The target is Gp62.

Target sequence: MVYRSRMNTPSQLSPFETLCLAVSLCDSQADFARRVGVSPQAASNWIKRDRRAPIEACPFVERAVDDPRVVCETLRPDYQGWVVLRQLMLRGDESLREQKELAG

Starting nanobody binder (both chains are numbered sequentially): QVQLQESGGGLVQPGGSLRLSCAASGFDVDFLALSWVRQAPEKGLEWVSTIIVMLDKIYYKDSVKGRFTVSRDNAKNTLYLQMNSLKPEDAAQYYCARTRNWNNPMTVGPIDLRGQGTQVTVSS

The predicted pose of the binder on its target:
Amino acid sequence: MVYRSRMNTPSQLSPFETLCLAVSLCDSQADFARRVGVSPQAASNWIKRDRRAPIEACPFVERAVDDPRVVCETLRPDYQGWVVLRQLMLRGDESLREQKELAG
Amino acid sequence: QVQLQESGGGLVQPGGSLRLSCAASGFDVDFLALSWVRQAPEKGLEWVSTIIVMLDKIYYKDSVKGRFTVSRDNAKNTLYLQMNSLKPEDAAQYYCARTRNWNNPMTVGPIDLRGQGTQVTVSS
């Protein structure tokens, strides 16, 4: 019997767990800070004090780690602007592609 | 670079105890998620336990809950698997492995880093 059930699965990470995963994907906490472009103290404060990344840092964390589980939407699901930001990035990509085709 | 080394295996009678060690080097254990997995002859890898150290979260396979306990010694950068009330079905080669499945910690994920393993033998 195949059965869909509501299950409390461990597969979904909280914002804090997502931030900690991001650090674990780097060589050290200092390496994480360097990749993201922040001071070691700022990275330490995110983990120890804030228990989340600040919204403005999320795109840099996402790029620095390059893992599908660590994205702006999982780092800060409470921010409503990610949909708009993703749409703006799509328009930018389309403009770059059109410009490249015209030049090419 | 991270290196993992298991130790502490041996021969024990049913009901006996062993403590396995997983020594990490090259990275602070606080930032690791480590799984104990085991392999009996001619079988695949079986997940036993996972610890996500920074989050202080520990998961156990149902059949070992209450018998096995994971602990850590940060000064030695080492994790332990205390195995009590050992059964013949626990006999296997035991490995500690780094896991990146923090969102699915109760599985054998892809293993890109593990030690050589340590043998646990349970005989009557």
């Amino acid at each position: 019997m195949v059965y869909r059930s509501r299950m409390n699965t461990p597969s979904q990470l909280s914002p804090f767990e997502t931030l900690c995963l991001a650090v674990s994907l780097c060589d050290s906490q200092a390496d994480f800070a360097r990749r993201v472009g922040v001071s070691p103290q700022a990275a330490s404060n995110w983990i120890k004090r804030d228990r989340r990344a600040p919204i403005e840092a999320c795109p840099f964390v996402e790029r620095a780690v390059d893992d599908p589980r660590v994205v702006c939407e999982t780092l800060r699901p409470d921010y409503q602007g990610w949909v708009v930001l993703r749409q703006l990035m799509l328009r930018g990509d389309e403009s770059l592609r059109e410009q490249k085709e015209l030049a090419g | 670079q991270v290196q993992l080394q298991e130790s502490g295996g041996g021969l024990v009678q049913p009901g006996g105890s062993l403590r396995l060690s997983c020594a990490a080097s090259g990275f602070d254990v606080d930032f690791l998620a480590l799984s104990w997995v085991r392999q009996a002859p001619e079988k695949g890898l079986e997940w036993v336990s996972t610890i996500i150290v920074m989050l202080d979260k520990i998961y156990y396979k149902d059949s070992v809950k209450g018998r096995f306990t994971v602990s850590r010694d940060n000064a030695k950068n080492t994790l332990y698997l205390q195995m009590n009330s050992l059964k013949p079905e626990d006999a296997a080669q035991y490995y500690c492995a780094r896991t990146r499945n923090w969102n699915n910690p109760m599985t054998v994920g892809p293993i890109d880093l593990r030690g050589q393993g340590t043998q646990v033998t349970v005989s009557s």

All structures and binding changes here are computed predictions, unconfirmed by measurement.

## Mutant 1

Should you expect F31L/R100Q/W102F to change predicted binding or leave it intact?

Result: It changes for the worse. The binder loses an aromatic ring in CDR1, and a positive charge and some bulk in CDR3. Neither design has a reliable pose, so contacts cannot explain the drop. The starting design remains the reference, the best so far and the parent of the next mutant.

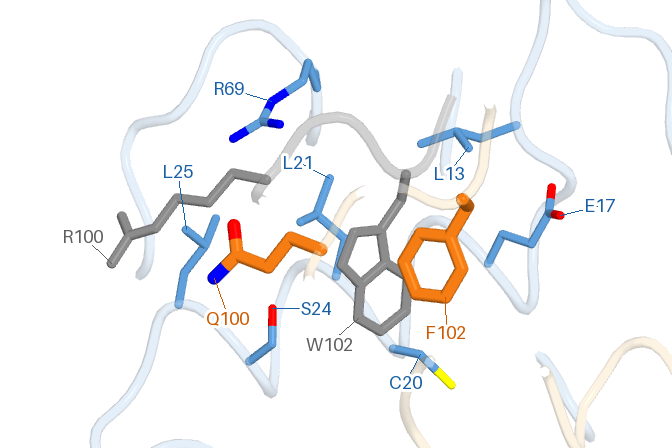
W102F and R100Q (old side chains gray, new ones orange) with target L13, C20, L21, S24 and R69 (blue). Each close-up shows one of several predicted models, with close polar atoms joined by dashes; the description keeps to bonds found in a majority of the models.

## Mutant 2

What does F31A/W102I/N104D do to the modelled strength of the complex?

Result: It weakens the modelled complex. Two large aromatic side chains shrink and CDR3 gains a negative charge. Having less nonpolar surface to bury may matter, but the placement is too uncertain to tell.

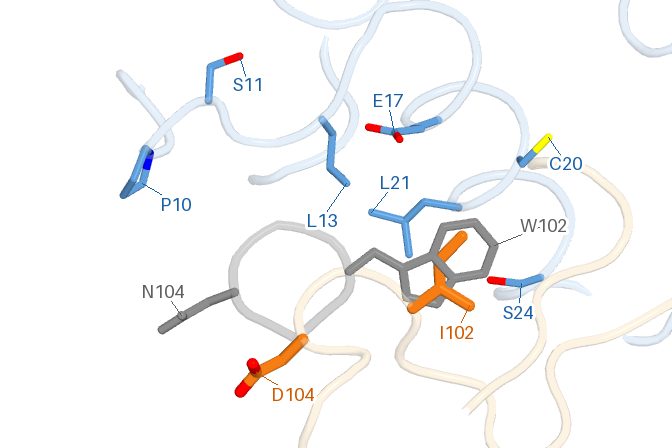
W102I and N104D with target P10, S11, L13, C20 and L21.

## Mutant 3

Following W102Q, how does predicted binding compare with the reference?

Result: The mutant is predicted to bind worse. This lone substitution replaces a broad aromatic ring with a polar amide. That suggests binder position 102 prefers a hydrophobic side chain, though there are no dependable contacts to check.

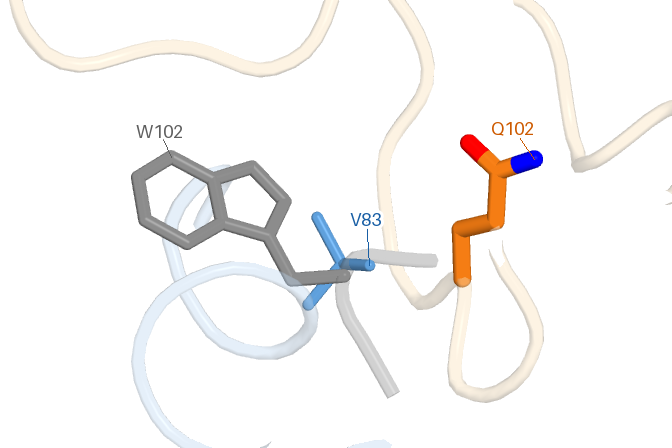
W102Q with target V83, the old binder overlaid on the new pose.

## Mutant 4

Does L55N/K57R/R100L improve the modelled fit to the target?

Result: No, predicted binding worsens. Binder position 55 turns polar, 57 stays positive, and 100 trades its charge for a hydrocarbon side chain. With no settled pose, the cause stays open.

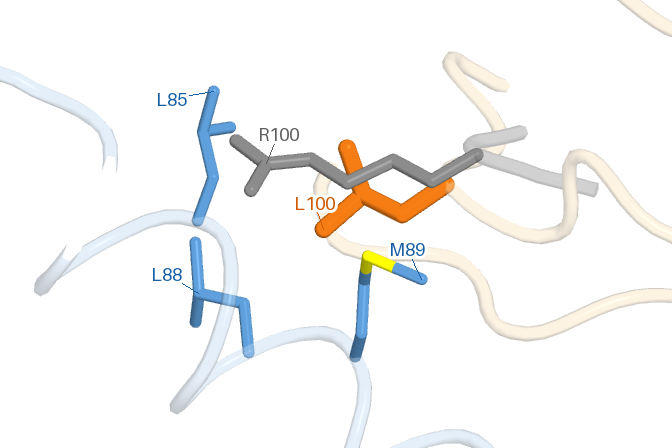
R100L with target L85, L88 and M89, the old binder overlaid on the new pose.

## Mutant 5

Is F27R/M54G expected to leave binding intact or change it?

Result: Predicted binding changes for the worse. Two hydrophobic binder residues give way to a charged arginine and a flexible glycine. Packing or loop shape could suffer, but neither design is placed well enough to show it.

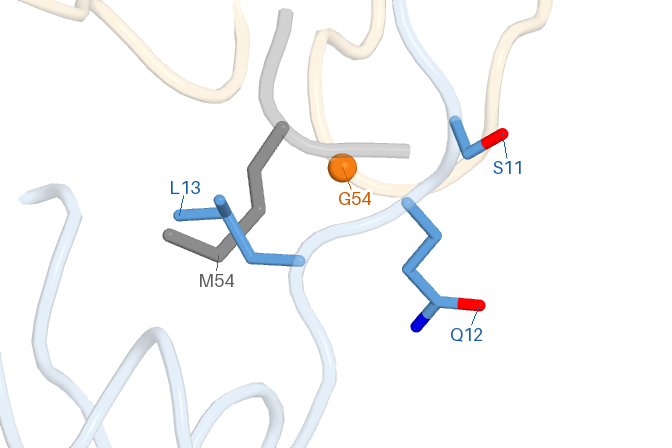
M54G with target S11, Q12 and L13, the old binder overlaid on the new pose.

## Mutant 6

What does Y59V do to the predicted strength of the complex?

Result: It weakens the predicted complex. This CDR2 position loses its ring and hydroxyl. Tyrosine is favored over valine here, although no trustworthy contact shows why.

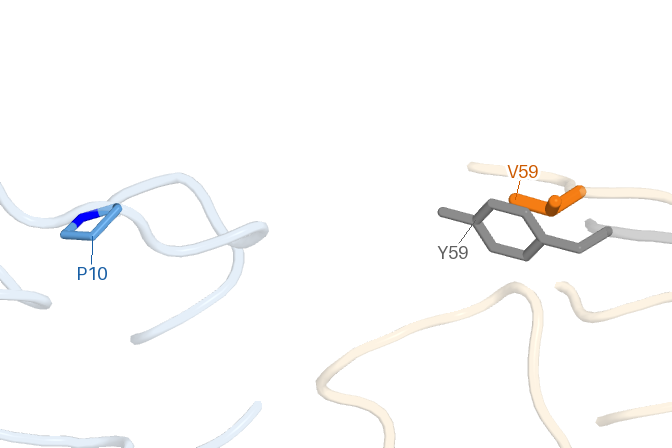
Y59V with target P10.

## Mutant 7

After L55Y/N103R, how does the binder compare with the reference?

Result: It is predicted to bind worse. CDR2 gains a bulky ring and CDR3 a positive charge. Either could be unwelcome, and the uncertain poses cannot distinguish them.

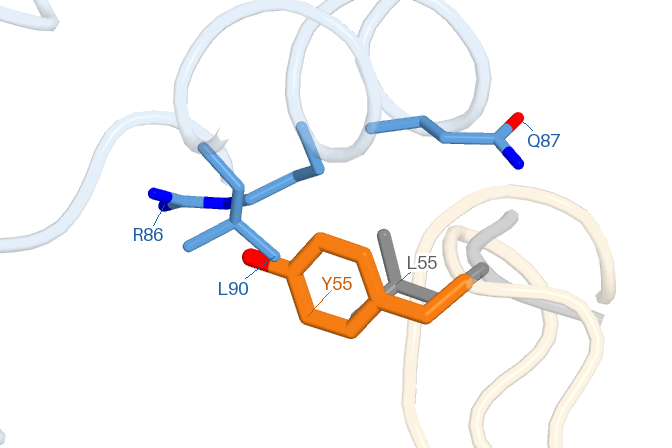
L55Y with target R86, Q87 and L90, the old binder overlaid on the new pose.

## Mutant 8

Does L32N/L34M/N103E improve complementarity at the modelled interface?

Result: Yes, predicted binding improves, and this mutant becomes the reference. The binder now takes a well-defined pose. In CDR3, its E103 lies against target L13 and R69 and forms a salt bridge with R69. In CDR1, N32 only grazes target S24, and M34 makes no lasting target contact.

Pairing a carboxylate with the target's arginine is the likeliest explanation, but the three substitutions arrive together, and the other two could help by shaping CDR1.

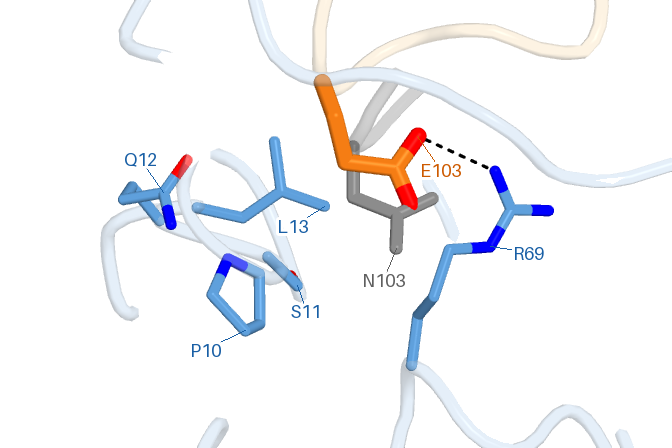
N103E with target Q12, L13 and R69.

## Mutant 9

Should you expect N32S/W102F to preserve binding or alter it?

Result: Predicted binding changes for the better, and both substitutions carry forward. Binder F102 covers target L13, C20, L21 and S24, just as tryptophan does, so a smaller ring seems sufficient for this largely hydrophobic patch. Binder S32, like N32, only brushes target S24. Meanwhile, the salt bridge from binder K57 to target E17 disappears, so the contacts do not explain the gain.

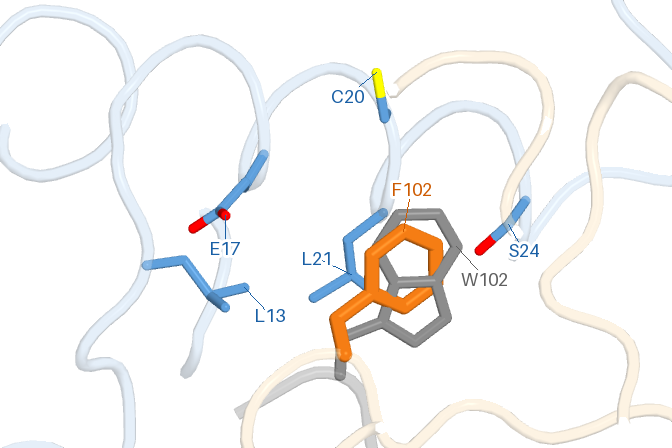
W102F with target L13, E17, C20, L21 and S24.

## Mutant 10

What does F31I do to the computed strength of the complex?

Result: It strengthens the computed complex, giving a new reference. In CDR1, binder F31 rests on target V23 and Q29, whereas I31 rests on V23 and S28. Binder D28 also gains packing against target S28. The compact, branched isoleucine may keep the hydrophobic contact while letting CDR1 settle against the target's loop. As the only substitution, it earns the credit.

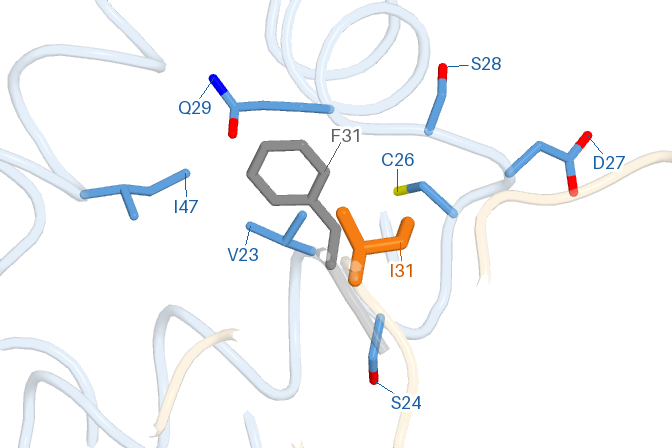
F31I with target V23, S28 and Q29.

## Mutant 11

Following I31M/F102Y/T107V, how does the binder compare with the reference?

Result: It is predicted to bind far worse. Binder M31 keeps target V23 but loses S28. Nearby, binder F27 loses its packing on target D27, and binder D28 loses both its backbone hydrogen bond to target D27 and its contact with target S28.

Binder Y102 keeps the phenylalanine's contacts and adds a hydrogen bond to target S24, binder E103 gains packing on target R69, and position 107 still has no steady partner. The loosened CDR1 plausibly outweighs these gains, though no single substitution can be blamed.

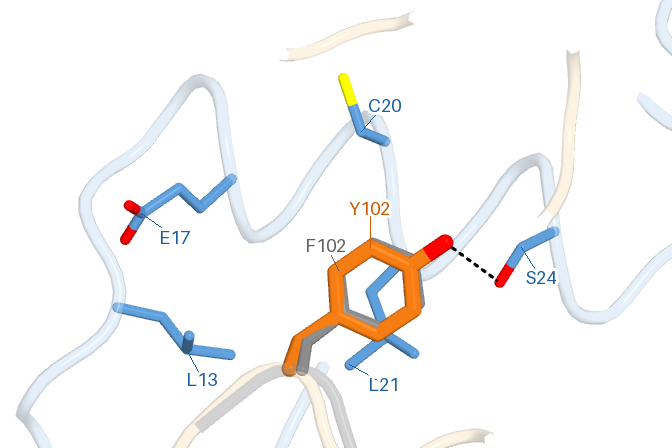
F102Y with target L13, C20, L21 and S24.

## Mutant 12

Does I31L/R100V/P110G improve the modelled fit at the interface?

Result: No, predicted binding worsens greatly, and the pose shifts. In the reference, binder R100 hydrogen-bonds to the backbone of target S24, lies against L25 and uses its own backbone to bond to R69. V100 packs against target L13 and L21 instead. Binder L31 trades target V23 for S24, and position 110 has no stable contact either way.

Binder F102 gains packing and a backbone hydrogen bond with target E17, and binder E103 bonds to target S14. However, binder F27 and D28 lose their hold on target D27 and S28, and the new contacts apparently cannot compensate.

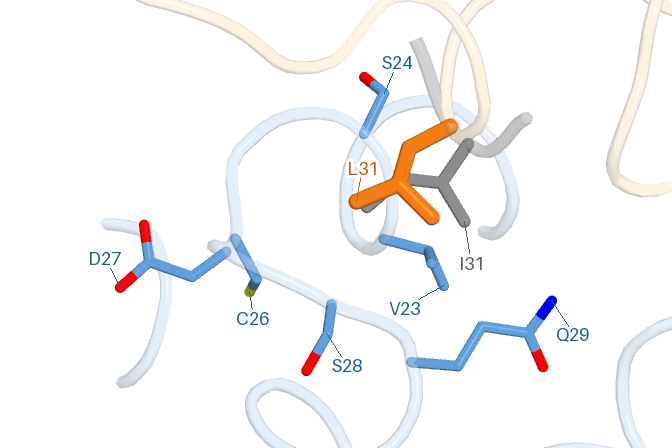
I31L with target V23, S24, D27 and S28.

## Mutant 13

Is R100T/F102W/P110G expected to change binding or leave it intact?

Result: Predicted binding stays about the same, and the reference is kept. Binder T100 retains the backbone hydrogen bond to target R69 but gives up the arginine's contacts with S24 and L25. Binder W102 covers the same patch as F102, and G110 has no steady partner.

Binder F27 and D28 again lose their contacts with target D27 and S28, so that loss need not bring a large drop. The broader tryptophan ring or a more flexible CDR3 may offset it here.

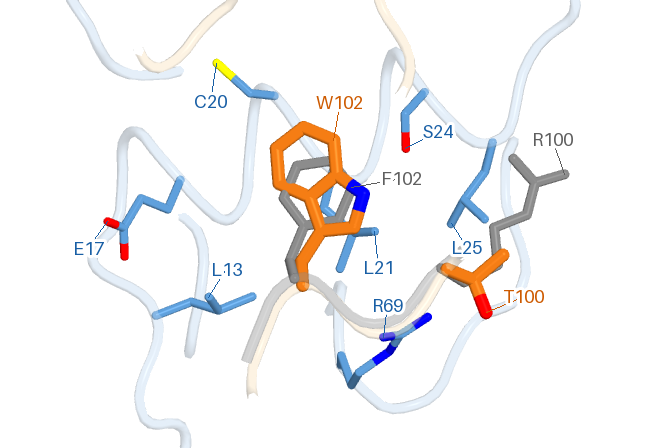
F102W and R100T with target L13, C20, L21, S24, L25 and R69.

## Mutant 14

What does F27N/L55V/R100M do to the predicted strength of the complex?

Result: It greatly weakens the predicted complex, and the binder can no longer be placed reliably. In the reference, binder F27 touches target D27, binder L55 sits on the helical target residues F16, E17 and C20, and binder R100 bonds to the backbone of target S24. Asparagine lacks the ring, valine has a shorter reach, and methionine cannot donate that hydrogen bond. All three CDRs may therefore lose some grip at once.

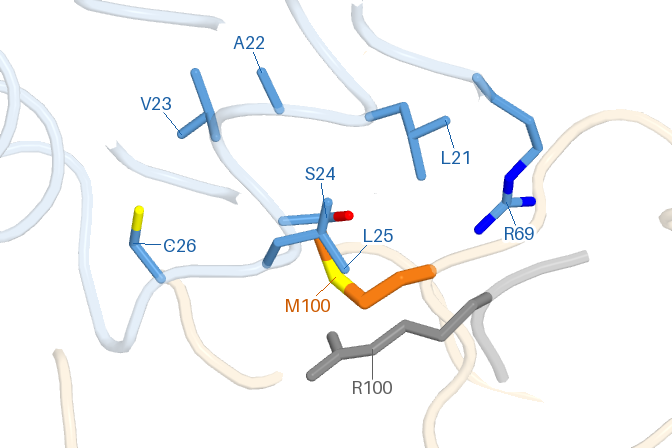
R100M with target S24, L25 and R69, the mutant overlaid on the reference pose.

## Mutant 15

After M54I, how does the binder compare with the reference?

Result: It is predicted to bind comparably, so the reference keeps M54. Both side chains reach from CDR2 to target C20, V23 and I47. This nonpolar patch appears to accept either of these similarly sized hydrophobic residues, branched or not.

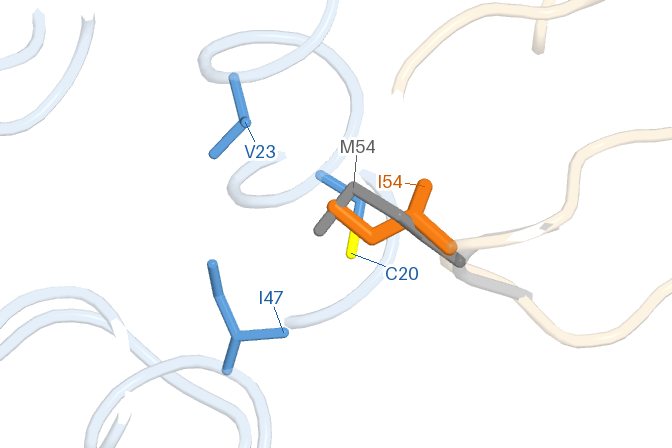
M54I with target C20, V23 and I47.

## Mutant 16

Does D28E/F102W/P110G improve modelled complementarity with the target?

Result: Yes, predicted binding improves, and all three substitutions enter the reference. Binder E28, like D28, makes a backbone-to-backbone hydrogen bond with target D27 and leans on target S28. Binder W102 meets the same residues as F102, G110 makes no consistent contact, and binder F27 loses its packing on target D27.

These contacts do not account for the gain. Mutant 13 shares F102W/P110G without improving, which suggests that adding E28, keeping R100, or both make the difference.

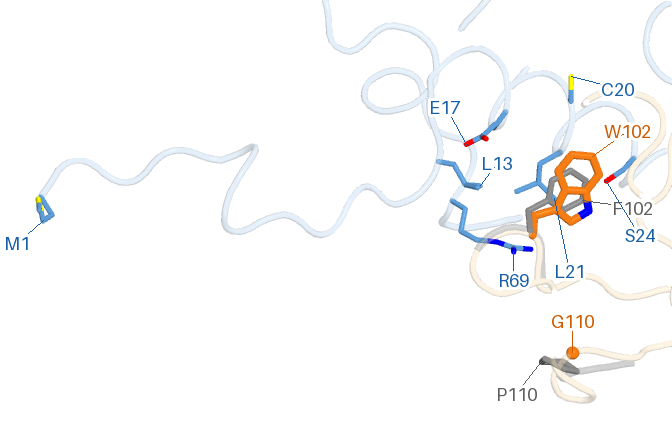
F102W and P110G with target L13, C20, L21, S24 and R69.

## Mutant 17

Should you expect G26R/W102M to leave binding intact or change it?

Result: Predicted binding is essentially intact, and the reference stands. Binder R26, like glycine, only skims target D27. Binder M102 keeps target C20 and L21 but loses L13 and S24, and binder I31 also loses a contact with S24. In possible compensation, binder F27 regains its packing on target D27, and binder E28 hydrogen-bonds to the backbone of target Q29. A ring at 102 seems dispensable in this setting.

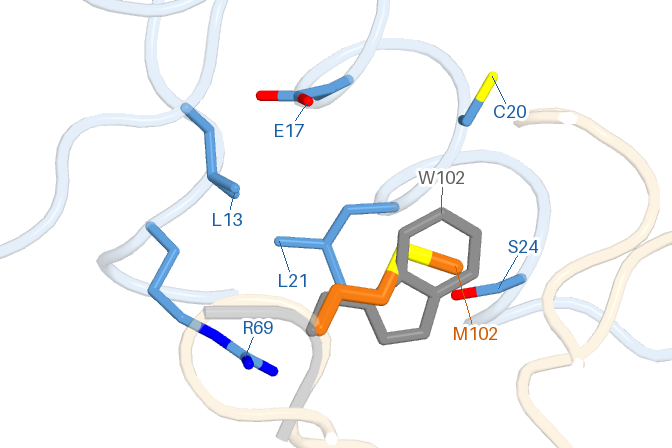
W102M with target L13, C20, L21 and S24.

## Mutant 18

What does F27R/M54T/W102Y do to the modelled strength of the complex?

Result: It sharply weakens the modelled complex, leaving no dependable pose. In the reference, binder M54 and W102 cover neighboring hydrophobic patches around target C20, while binder F27 hardly reaches target D27. The smaller, more polar threonine and tyrosine may suit those patches poorly, and arginine may disturb CDR1's shape. Their effects cannot be separated.

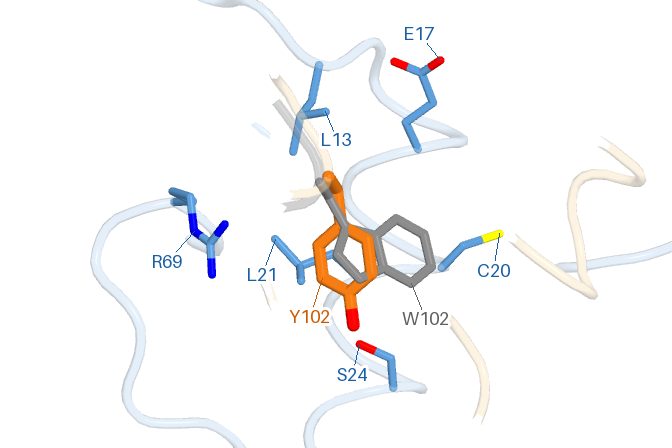
W102Y with target L13, C20, L21 and S24, the mutant overlaid on the reference pose.

## What Gp62 asks of a binder

Mutant 16 is the best design overall and is predicted to bind far better than the start, from which it differs by D28E/F31I/L32S/L34M/N103E/P110G.

Its sequence: QVQLQESGGGLVQPGGSLRLSCAASGFEVDISAMSWVRQAPEKGLEWVSTIIVMLDKIYYKDSVKGRFTVSRDNAKNTLYLQMNSLKPEDAAQYYCARTRNWENPMTVGGIDLRGQGTQVTVSS

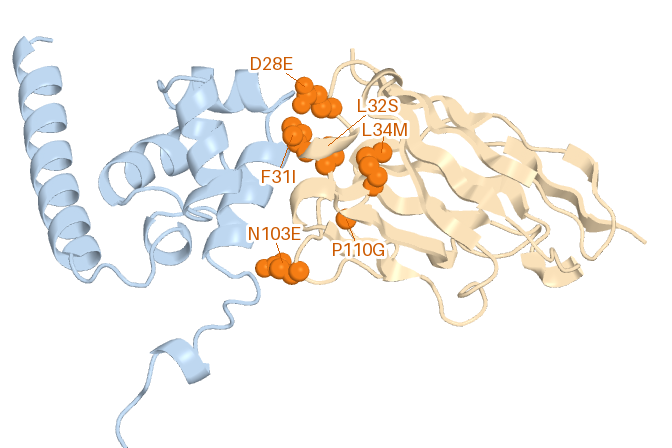
The final complex, with the target pale blue, the binder pale orange and side chains that differ from the start as orange spheres.

The predictions favor hydrophobic cover for the target's helical surface around C20. Binder position 54 takes methionine or isoleucine against target C20, V23 and I47, and leucine at 55 covers F16, E17 and C20. Position 102 suits tryptophan or phenylalanine over target L13, C20, L21 and S24, with methionine tolerated in one combination. At 31, isoleucine is favored over phenylalanine beside target V23.

Around this core, the predictions favor matched polar groups. Binder E103 pairs with target R69, and binder K57 pairs with target E17 in the final model. Binder R100 hydrogen-bonds to target S24 and R69, while binder E28 holds target D27 backbone to backbone.

The clearest substitutions to avoid are W102Q and Y59V, each unfavorable alone in the starting design. Every mutant that replaces binder F27 or L55, or puts glycine or threonine at 54, a hydrophobic residue at 100 or tyrosine at 102, is also predicted to bind worse. Those substitutions always come with others, so the case against each is less certain.